The target is transcription factor Pcc1 from Euphyllophyta, possibly one domain of it: MSPSHSLELKVEYPSEAMAEVVRAALAVDDELQPDKVKRDMYVEGNILSINFKANEARYLRASFSAFMDVLVLATRTIEEFGPAYKLAAV
The binder is a nanobody, numbered sequentially along the chain, and it starts as: QVQLVESGGGSVQAGGSLRLSCAASGTISSFGWFGWFRQAPGKEREGVAALLTSIRASYYADSVKGRFTVSLDNAKNTVYLQMNSLKPEDTALYYCAATRGDDIDPFDEDDYDYWGQGTQVTVSA

The predicted pose of the binder on its target:
């Protein structure tokens, strides 16, 4: 894939444990169009980093928009319920 | 009524650093996104960094990742853009933008409702 569009998203959490819980929850969420968009996700300290790459901006925007919806939901759920969320996801 | 005022622009040699400020009138936490855009002479305006305030998420274009950092100071009602390891290609007029929406493309200028007047950054070789 020749890079023409890429983005880096970083989210700071109160702890590394919370960042990892969010990463694990999001790891089960497959990319909508894996042949159009590449997505990498990792935790360093208390920061979750996500990198998106796509050939066209429209695929990047669609993937980003879908991911942001899930990211915001996951983050707020874990803030409210704490570690219990990850047990329910199993 | 929202007003955004940028400051901190100037001239610096390549490899240097600058910190831009965007002071907002009104409560900054009531916005969804803040965005930093830049426009070099003869080029289209492009997004470089953005901040989603609800979950402290920051967003970076590939051309600036690892060099620029966006941050928020609620007490001063101000968003910052820390620019390190500056290159001549970073020379541009830099704009701060904001919107109350949170379902946007953070680098699509048409998704932002409020704009500052811009601050010039010049990086000499």

Structures and outcomes alike are computed here, not measured, so whether any of these designs truly binds is unknown.

The site on the target has two parts. One is a strand, S6 to E12, where nonpolar L7, L9 and V11 alternate with polar or charged S6, E8, K10 and E12. The other is a helical face running from R61 to R76, with F64, M68, L71 and V72 as its greasy core and R61, S65 and R76 as polar points. In the starting model the binder's CDR2 runs beside the strand: S58 hydrogen-bonds to K10 and Y59 lies against L7 and F64. I55 sits on L71, V72 and T75, W33 of CDR1 covers M68, and in CDR3 D105 and P106 meet R61 and F64. Framework residues Y60, D62 and K65 reach E8 and S6. This starting binder is the first template.

The first step makes three mutations, R56H and S58Y in CDR2 and D105Q in CDR3. What happens to predicted binding with R56H, S58Y and D105Q is that it goes up, by a plain margin. R56 only grazes the strand, whereas H56 forms a backbone hydrogen bond with E12. Y58 keeps the backbone pairing with K10, lies over that residue and hydrogen-bonds to E12. Q105 stays against R61 and adds hydrogen bonds to the R61 backbone and to S65. A likely reason is that the new side chains at 58 and 105 reach more of the target, though the three shares cannot be separated. This design becomes the template.

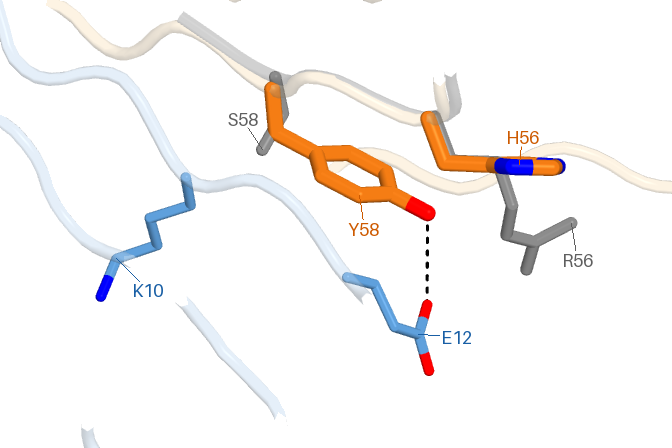
R56H and S58Y near target residues K10 and E12, with the old side chains in gray, the new ones in orange and the target's residues in blue. These views use one predicted model apiece and draw its polar contacts as dashes; the text follows the consensus of the predictions, so the two can differ.

The next step makes the mutations Y58R in CDR2 and Q105N in CDR3. Once Y58R and Q105N are made, the binder is predicted to grip the target far more loosely than the template does. The model gives no dependable placement for either new side chain, so their contacts cannot be read. What is at stake is clear: Y58 covers K10, and Q105 bridges R61 and S65. One plausible cost is that arginine puts a positive charge where an aromatic ring had covered the positive K10. The template is unchanged.

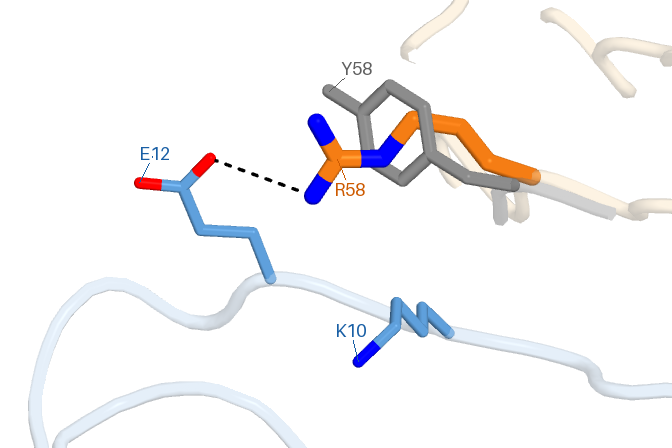
Y58R near target residues K10 and E12.

Two CDR2 mutations follow, L52V and Y58N. Applied to this binder, L52V and Y58N are predicted to be strongly detrimental to binding the target. L52 lies at the edge of M68 and V72, and Y58 is on K10 and E12. Again the new side chains have no reliable modelled position. Both replacements are smaller, and asparagine has no ring to lay over K10, which may be part of the loss. The template stays.

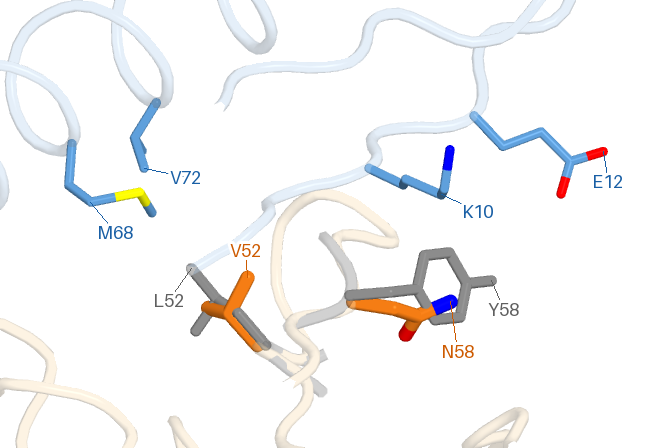
L52V and Y58N near target residues K10, E12, M68 and V72.

The fourth step combines I55L and A57Y in CDR2 with D103L in CDR3. With I55L, A57Y and D103L in place, the binder appears, by prediction, to underperform the template by a wide margin. I55 rests on L71, V72 and T75, A57 skims K10 and V11, and D103 is near S65. No trustworthy pose shows where the replacements go. Tyrosine is far bulkier than alanine, so crowding beside the strand is a reasonable suspicion, but only that. The template is kept.

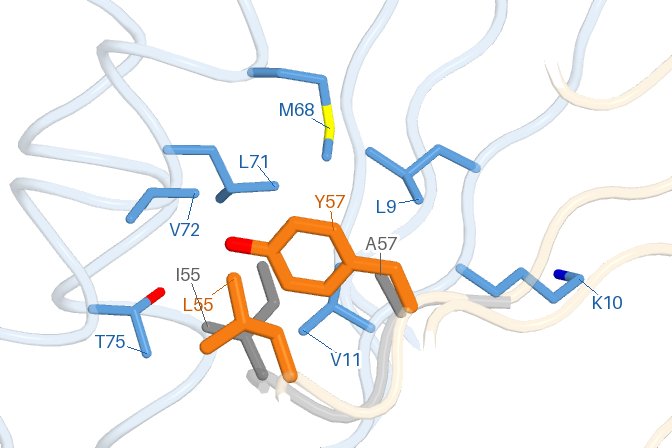
I55L and A57Y near target residues L9, K10, V11, M68, L71, V72 and T75.

The next step makes two CDR2 mutations, L52Y and Y59F. What happens to predicted binding with L52Y and Y59F is that it goes up, and by a large margin. Y52 now lies on M68, which L52 only brushed. Y59 had rested on L7, while F59 settles among L9, F64 and M68. Losing the hydroxyl probably suits that nonpolar pocket. The gain comes despite two losses, W33's contact with F64 and Y58's hydrogen bond to E12. The pair is carried forward as the new template.

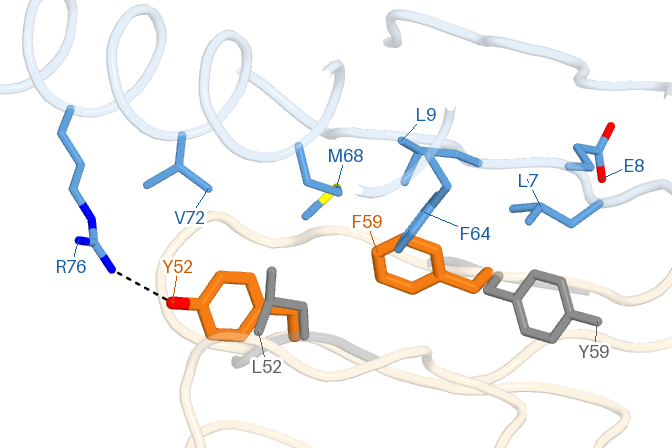
L52Y and Y59F near target residues L7, E8, L9, F64, M68, V72 and R76.

The sixth step pairs A57M in CDR2 with Q105A in CDR3. Once A57M and Q105A are made, the binder is predicted to grip the target far more loosely than the template does. M57 gains contact with L9, V11, M68 and L71, where A57 had only skimmed the strand. A105 still touches R61 but loses the hydrogen bond to S65, and F59 leaves M68 and gains L7. The bulk of methionine may disturb F59's place, since added greasy contact alone does not help here. The template stands.

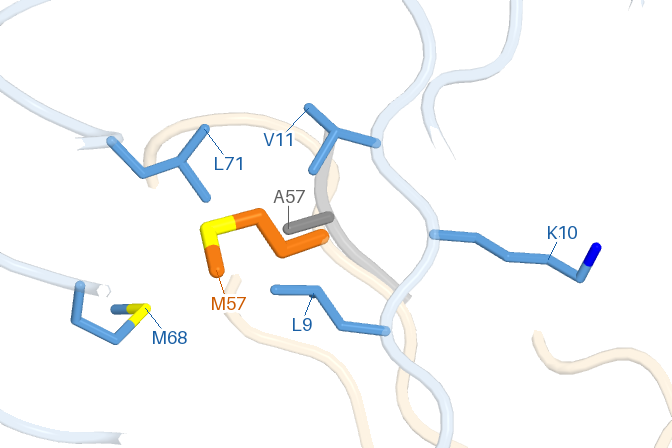
A57M near target residues L9, K10, V11, M68 and L71.

Neighbouring CDR2 positions change next, with Y58T and F59Y. Applied to this binder, Y58T and F59Y are predicted to be strongly detrimental to binding the target. T58 keeps the backbone pairing with K10 but no longer covers its side chain. Y59 abandons L9, F64 and M68 for L7, and Y60 loses its backbone bond with E8. A gained K65 salt bridge with E8 does not compensate. The restored hydroxyl probably fits the nonpolar pocket poorly. The template remains.

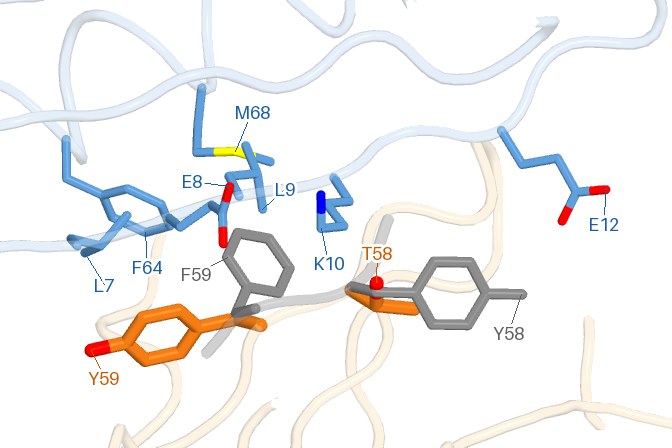
Y58T and F59Y near target residues L7, E8, L9, K10, E12, F64 and M68.

This step changes all three CDRs, with W33H, Y58T and Q105D. With W33H, Y58T and Q105D in place, the binder is predicted to underperform the template by a wide margin. W33 covers M68, and H33 makes no steady contact. T58 gives up its cover of K10. D105 forms a salt bridge with R61 but loses the hydrogen bond to S65. Histidine is smaller and more polar than tryptophan, a likely poor match for M68. The template is retained.

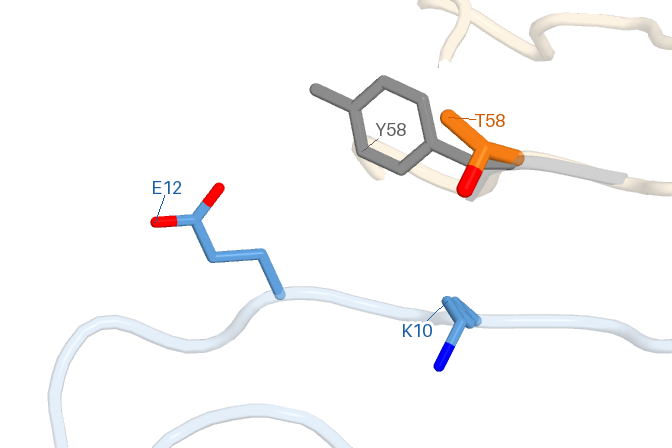
Y58T, one of this step's mutations, near target residues K10 and E12.

The following step makes Y58S in CDR2 and P106Q in CDR3. What happens to predicted binding with Y58S and P106Q is that it goes down, by a large margin. S58 hydrogen-bonds to the K10 backbone but no longer covers the residue. Q106 still rests on F64, yet neighbouring Q105 loses both R61 and S65. Serine's small size probably explains the lost cover. The template holds.

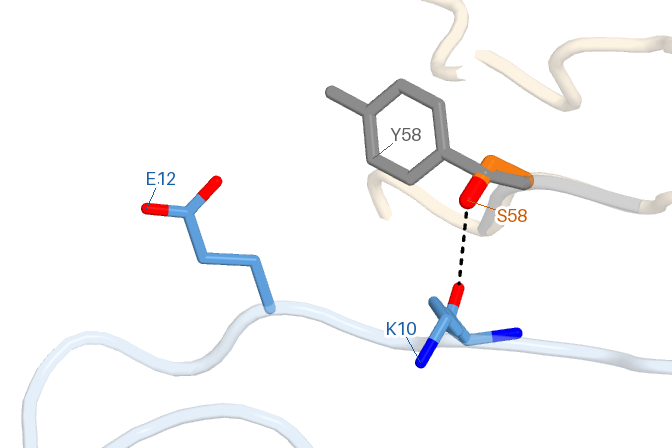
Y58S near target residues K10 and E12.

The tenth step makes Y58T and Q105D without any change at W33. Once Y58T and Q105D are made, the binder is predicted to grip the target more loosely than the template does, by a plain margin. The ring over K10 goes, the S65 hydrogen bond is exchanged for a salt bridge with R61, and H56 loses its backbone bond with E12. The new charge pair seemingly does not repay those losses. Adding W33H to this same pair gave the larger predicted drop, which points to a cost of its own for losing W33. The template is unchanged.

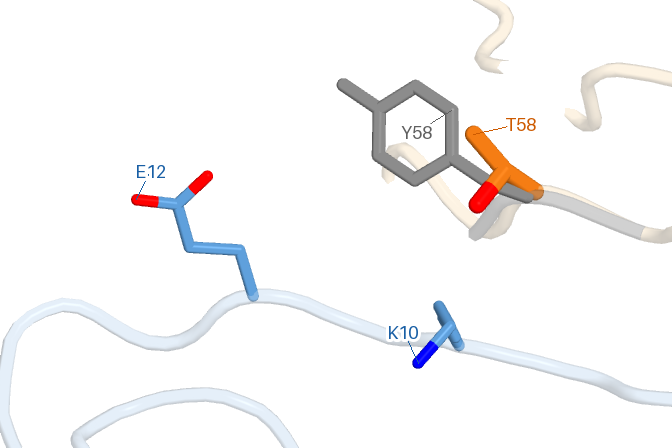
Y58T, here paired with Q105D, near target residues K10 and E12.

Next come A57V in CDR2 and D108S in CDR3. Applied to this binder, A57V and D108S are predicted to be strongly detrimental to binding the target. V57 rests on L9 and V11, and F59 and F107 both gain L7. Position 108 has no steady contact before or after. The listed contacts increase, so they do not explain the fall. The template stays as it was.

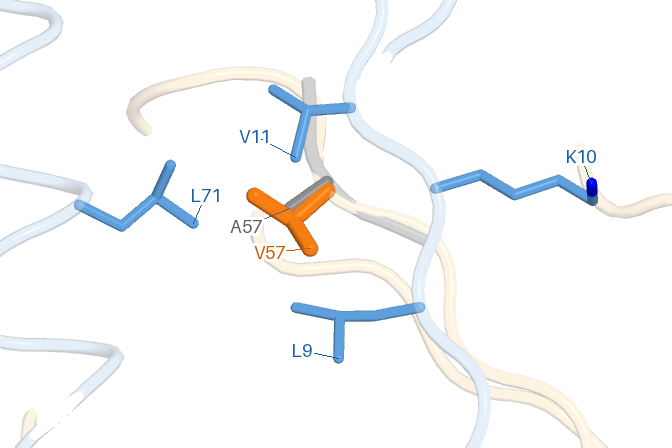
A57V near target residues L9, K10, V11 and L71.

This step makes Y58S in CDR2 with R100Y and Q105D in CDR3. With Y58S, R100Y and Q105D in place, the binder is predicted to underperform the template by a plain margin. S58 hydrogen-bonds to the K10 backbone but loses the cover of K10, D105 merely grazes R61 and no longer reaches S65, and H56 drops its bond with E12. Position 100 touches nothing steadily in either model. The shorter side chains at 58 and 105 probably reach less of the target. The template is kept.

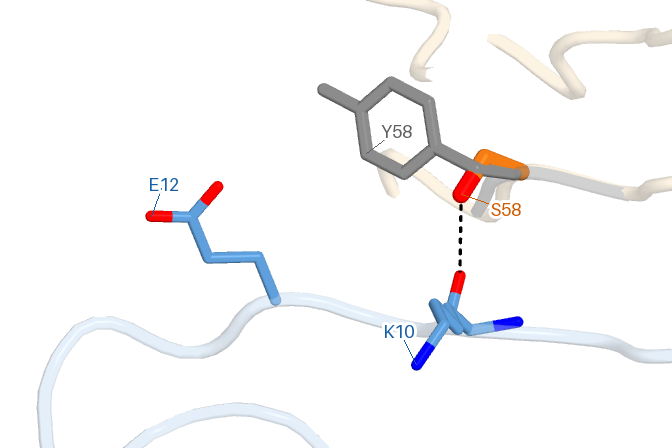
Y58S, shown from this three-mutation step, near target residues K10 and E12.

Two CDR2 mutations, Y58F and F59Y, swap the order of the two rings. What happens to predicted binding with Y58F and F59Y is that it goes down, by a large margin. F58 retains the backbone pairing but not the cover of K10. Y59 moves from L9, F64 and M68 to L7 and E8, Y60 loses its bond with E8, and Q105 loses S65. The same two rings in reverse order do not serve, perhaps because the hydroxyl now falls at the greasier position. The template stands.

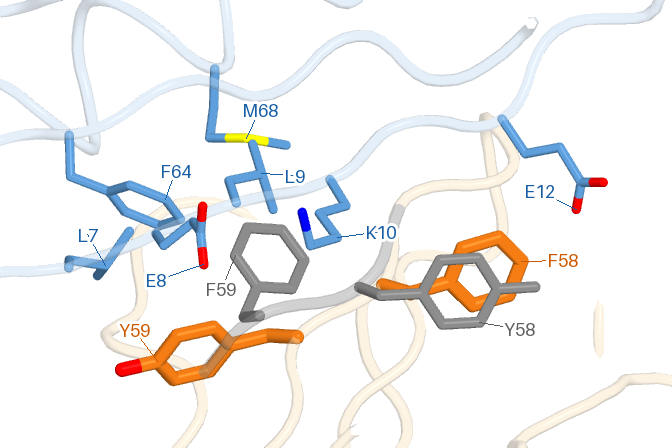
Y58F and F59Y near target residues L7, E8, L9, K10, E12, F64 and M68.

The next step makes I55F in CDR2 and Q105Y in CDR3. Once I55F and Q105Y are made, the binder is predicted to grip the target about as tightly as the template does. F55 keeps L71, gains V11 and V72 and leaves T75. Y105 spreads over L7, L60, R61 and F64 but gives up the hydrogen bond to S65, and S54 loses R76. New nonpolar contact probably offsets the lost polar bonds. Without a gain, the pair is not carried forward.

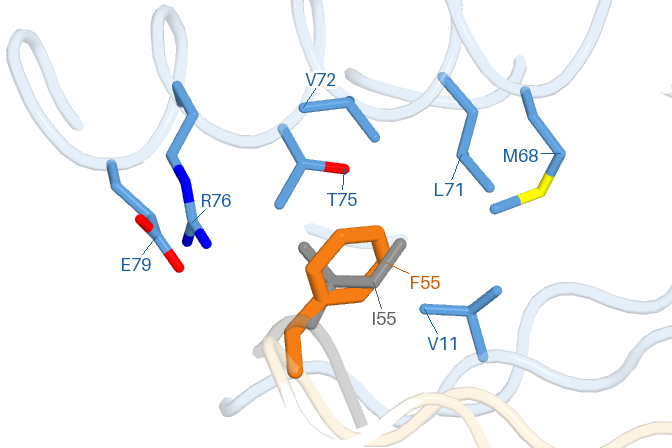
I55F near target residues V11, M68, L71, V72, T75, R76 and E79.

The CDR2 pair Y58S and F59Y follows. Applied to this binder, Y58S and F59Y are predicted to be strongly detrimental to binding the target. S58 bonds to the K10 backbone without covering the residue, and Y59 keeps F64 but trades L9 and M68 for L7. Y60 gains contact with K10, which is not enough. The loss of nonpolar contact at 59 is a likely contributor. The template remains.

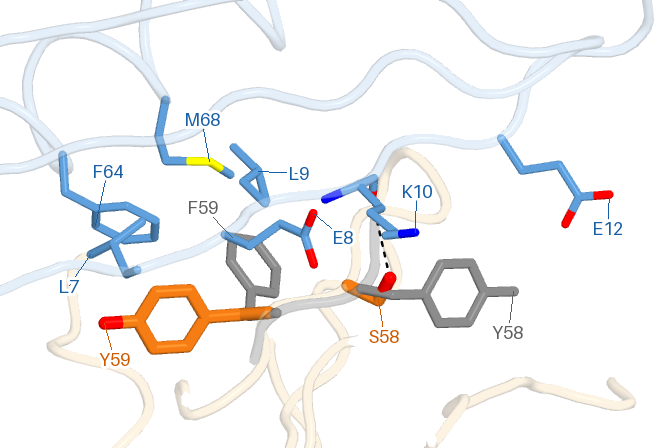
Y58S and F59Y near target residues L7, E8, L9, K10, E12, F64 and M68.

This step makes T53P in CDR2 and G101D in CDR3. With T53P and G101D in place, the binder is predicted to outbind the template by a plain margin. Neither position has a steady contact with the target before or after, so the contacts do not explain the gain, and nothing separates the two mutations. Both are carried forward.

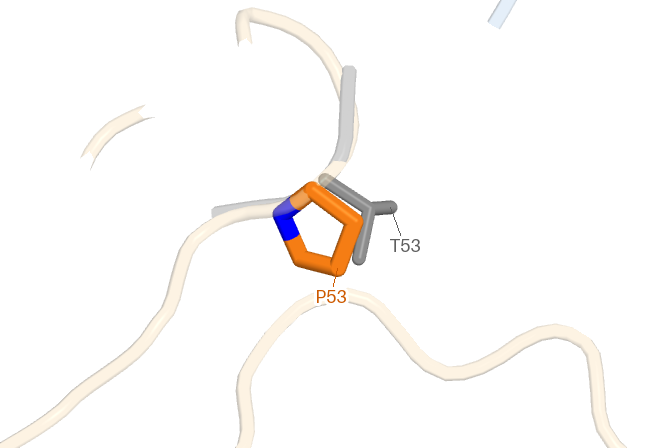
T53P, with no target residue close enough to be drawn.

That last design is the overall best, predicted to bind far better than the starting binder: QVQLVESGGGSVQAGGSLRLSCAASGTISSFGWFGWFRQAPGKEREGVAALYPSIHAYFYADSVKGRFTVSLDNAKNTVYLQMNSLKPEDTALYYCAATRDDDIQPFDEDDYDYWGQGTQVTVSA

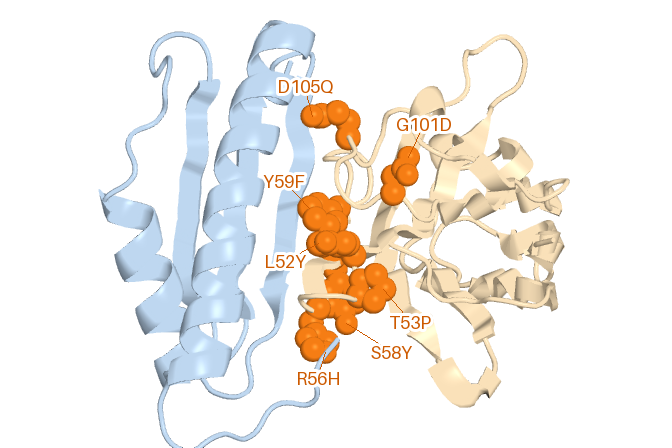
The whole final complex, with the target in pale blue, the binder in pale orange and the side chains that differ from the start as orange spheres.

What this target wants, as far as the predictions favor anything, is a binder that pairs with the strand and fills the greasy helical face beside it. At 59 they favor phenylalanine, against L9, F64 and M68; every return to tyrosine falls far behind, though always alongside a change at 58. At 58 they favor tyrosine, whose ring covers K10; arginine, asparagine, threonine, serine and phenylalanine all lose, each in company. W33 and Y52 should stay large and aromatic over M68, with the case for W33 the better isolated. At 55 a nonpolar side chain suits L71: isoleucine serves, phenylalanine appears tolerated, and leucine is seen only in a losing trio. Position 57 is best left as small alanine, since tyrosine, methionine and valine each accompany a large loss. At 105, glutamine's reach to R61 and S65 is favored over asparagine, alanine or aspartate, while tyrosine holds even alongside I55F. Around these, the backbone bonds of H56, Y58 and Y60 to E12, K10 and E8 are worth preserving, as are D62 at S6 and K65 at E8. The things to avoid are a polar group in the pocket of F59, a lost ring over K10, and bulk at 57 added merely to gain contacts. The predicted benefit of P53 and D101 together is a reminder that contacts do not account for everything.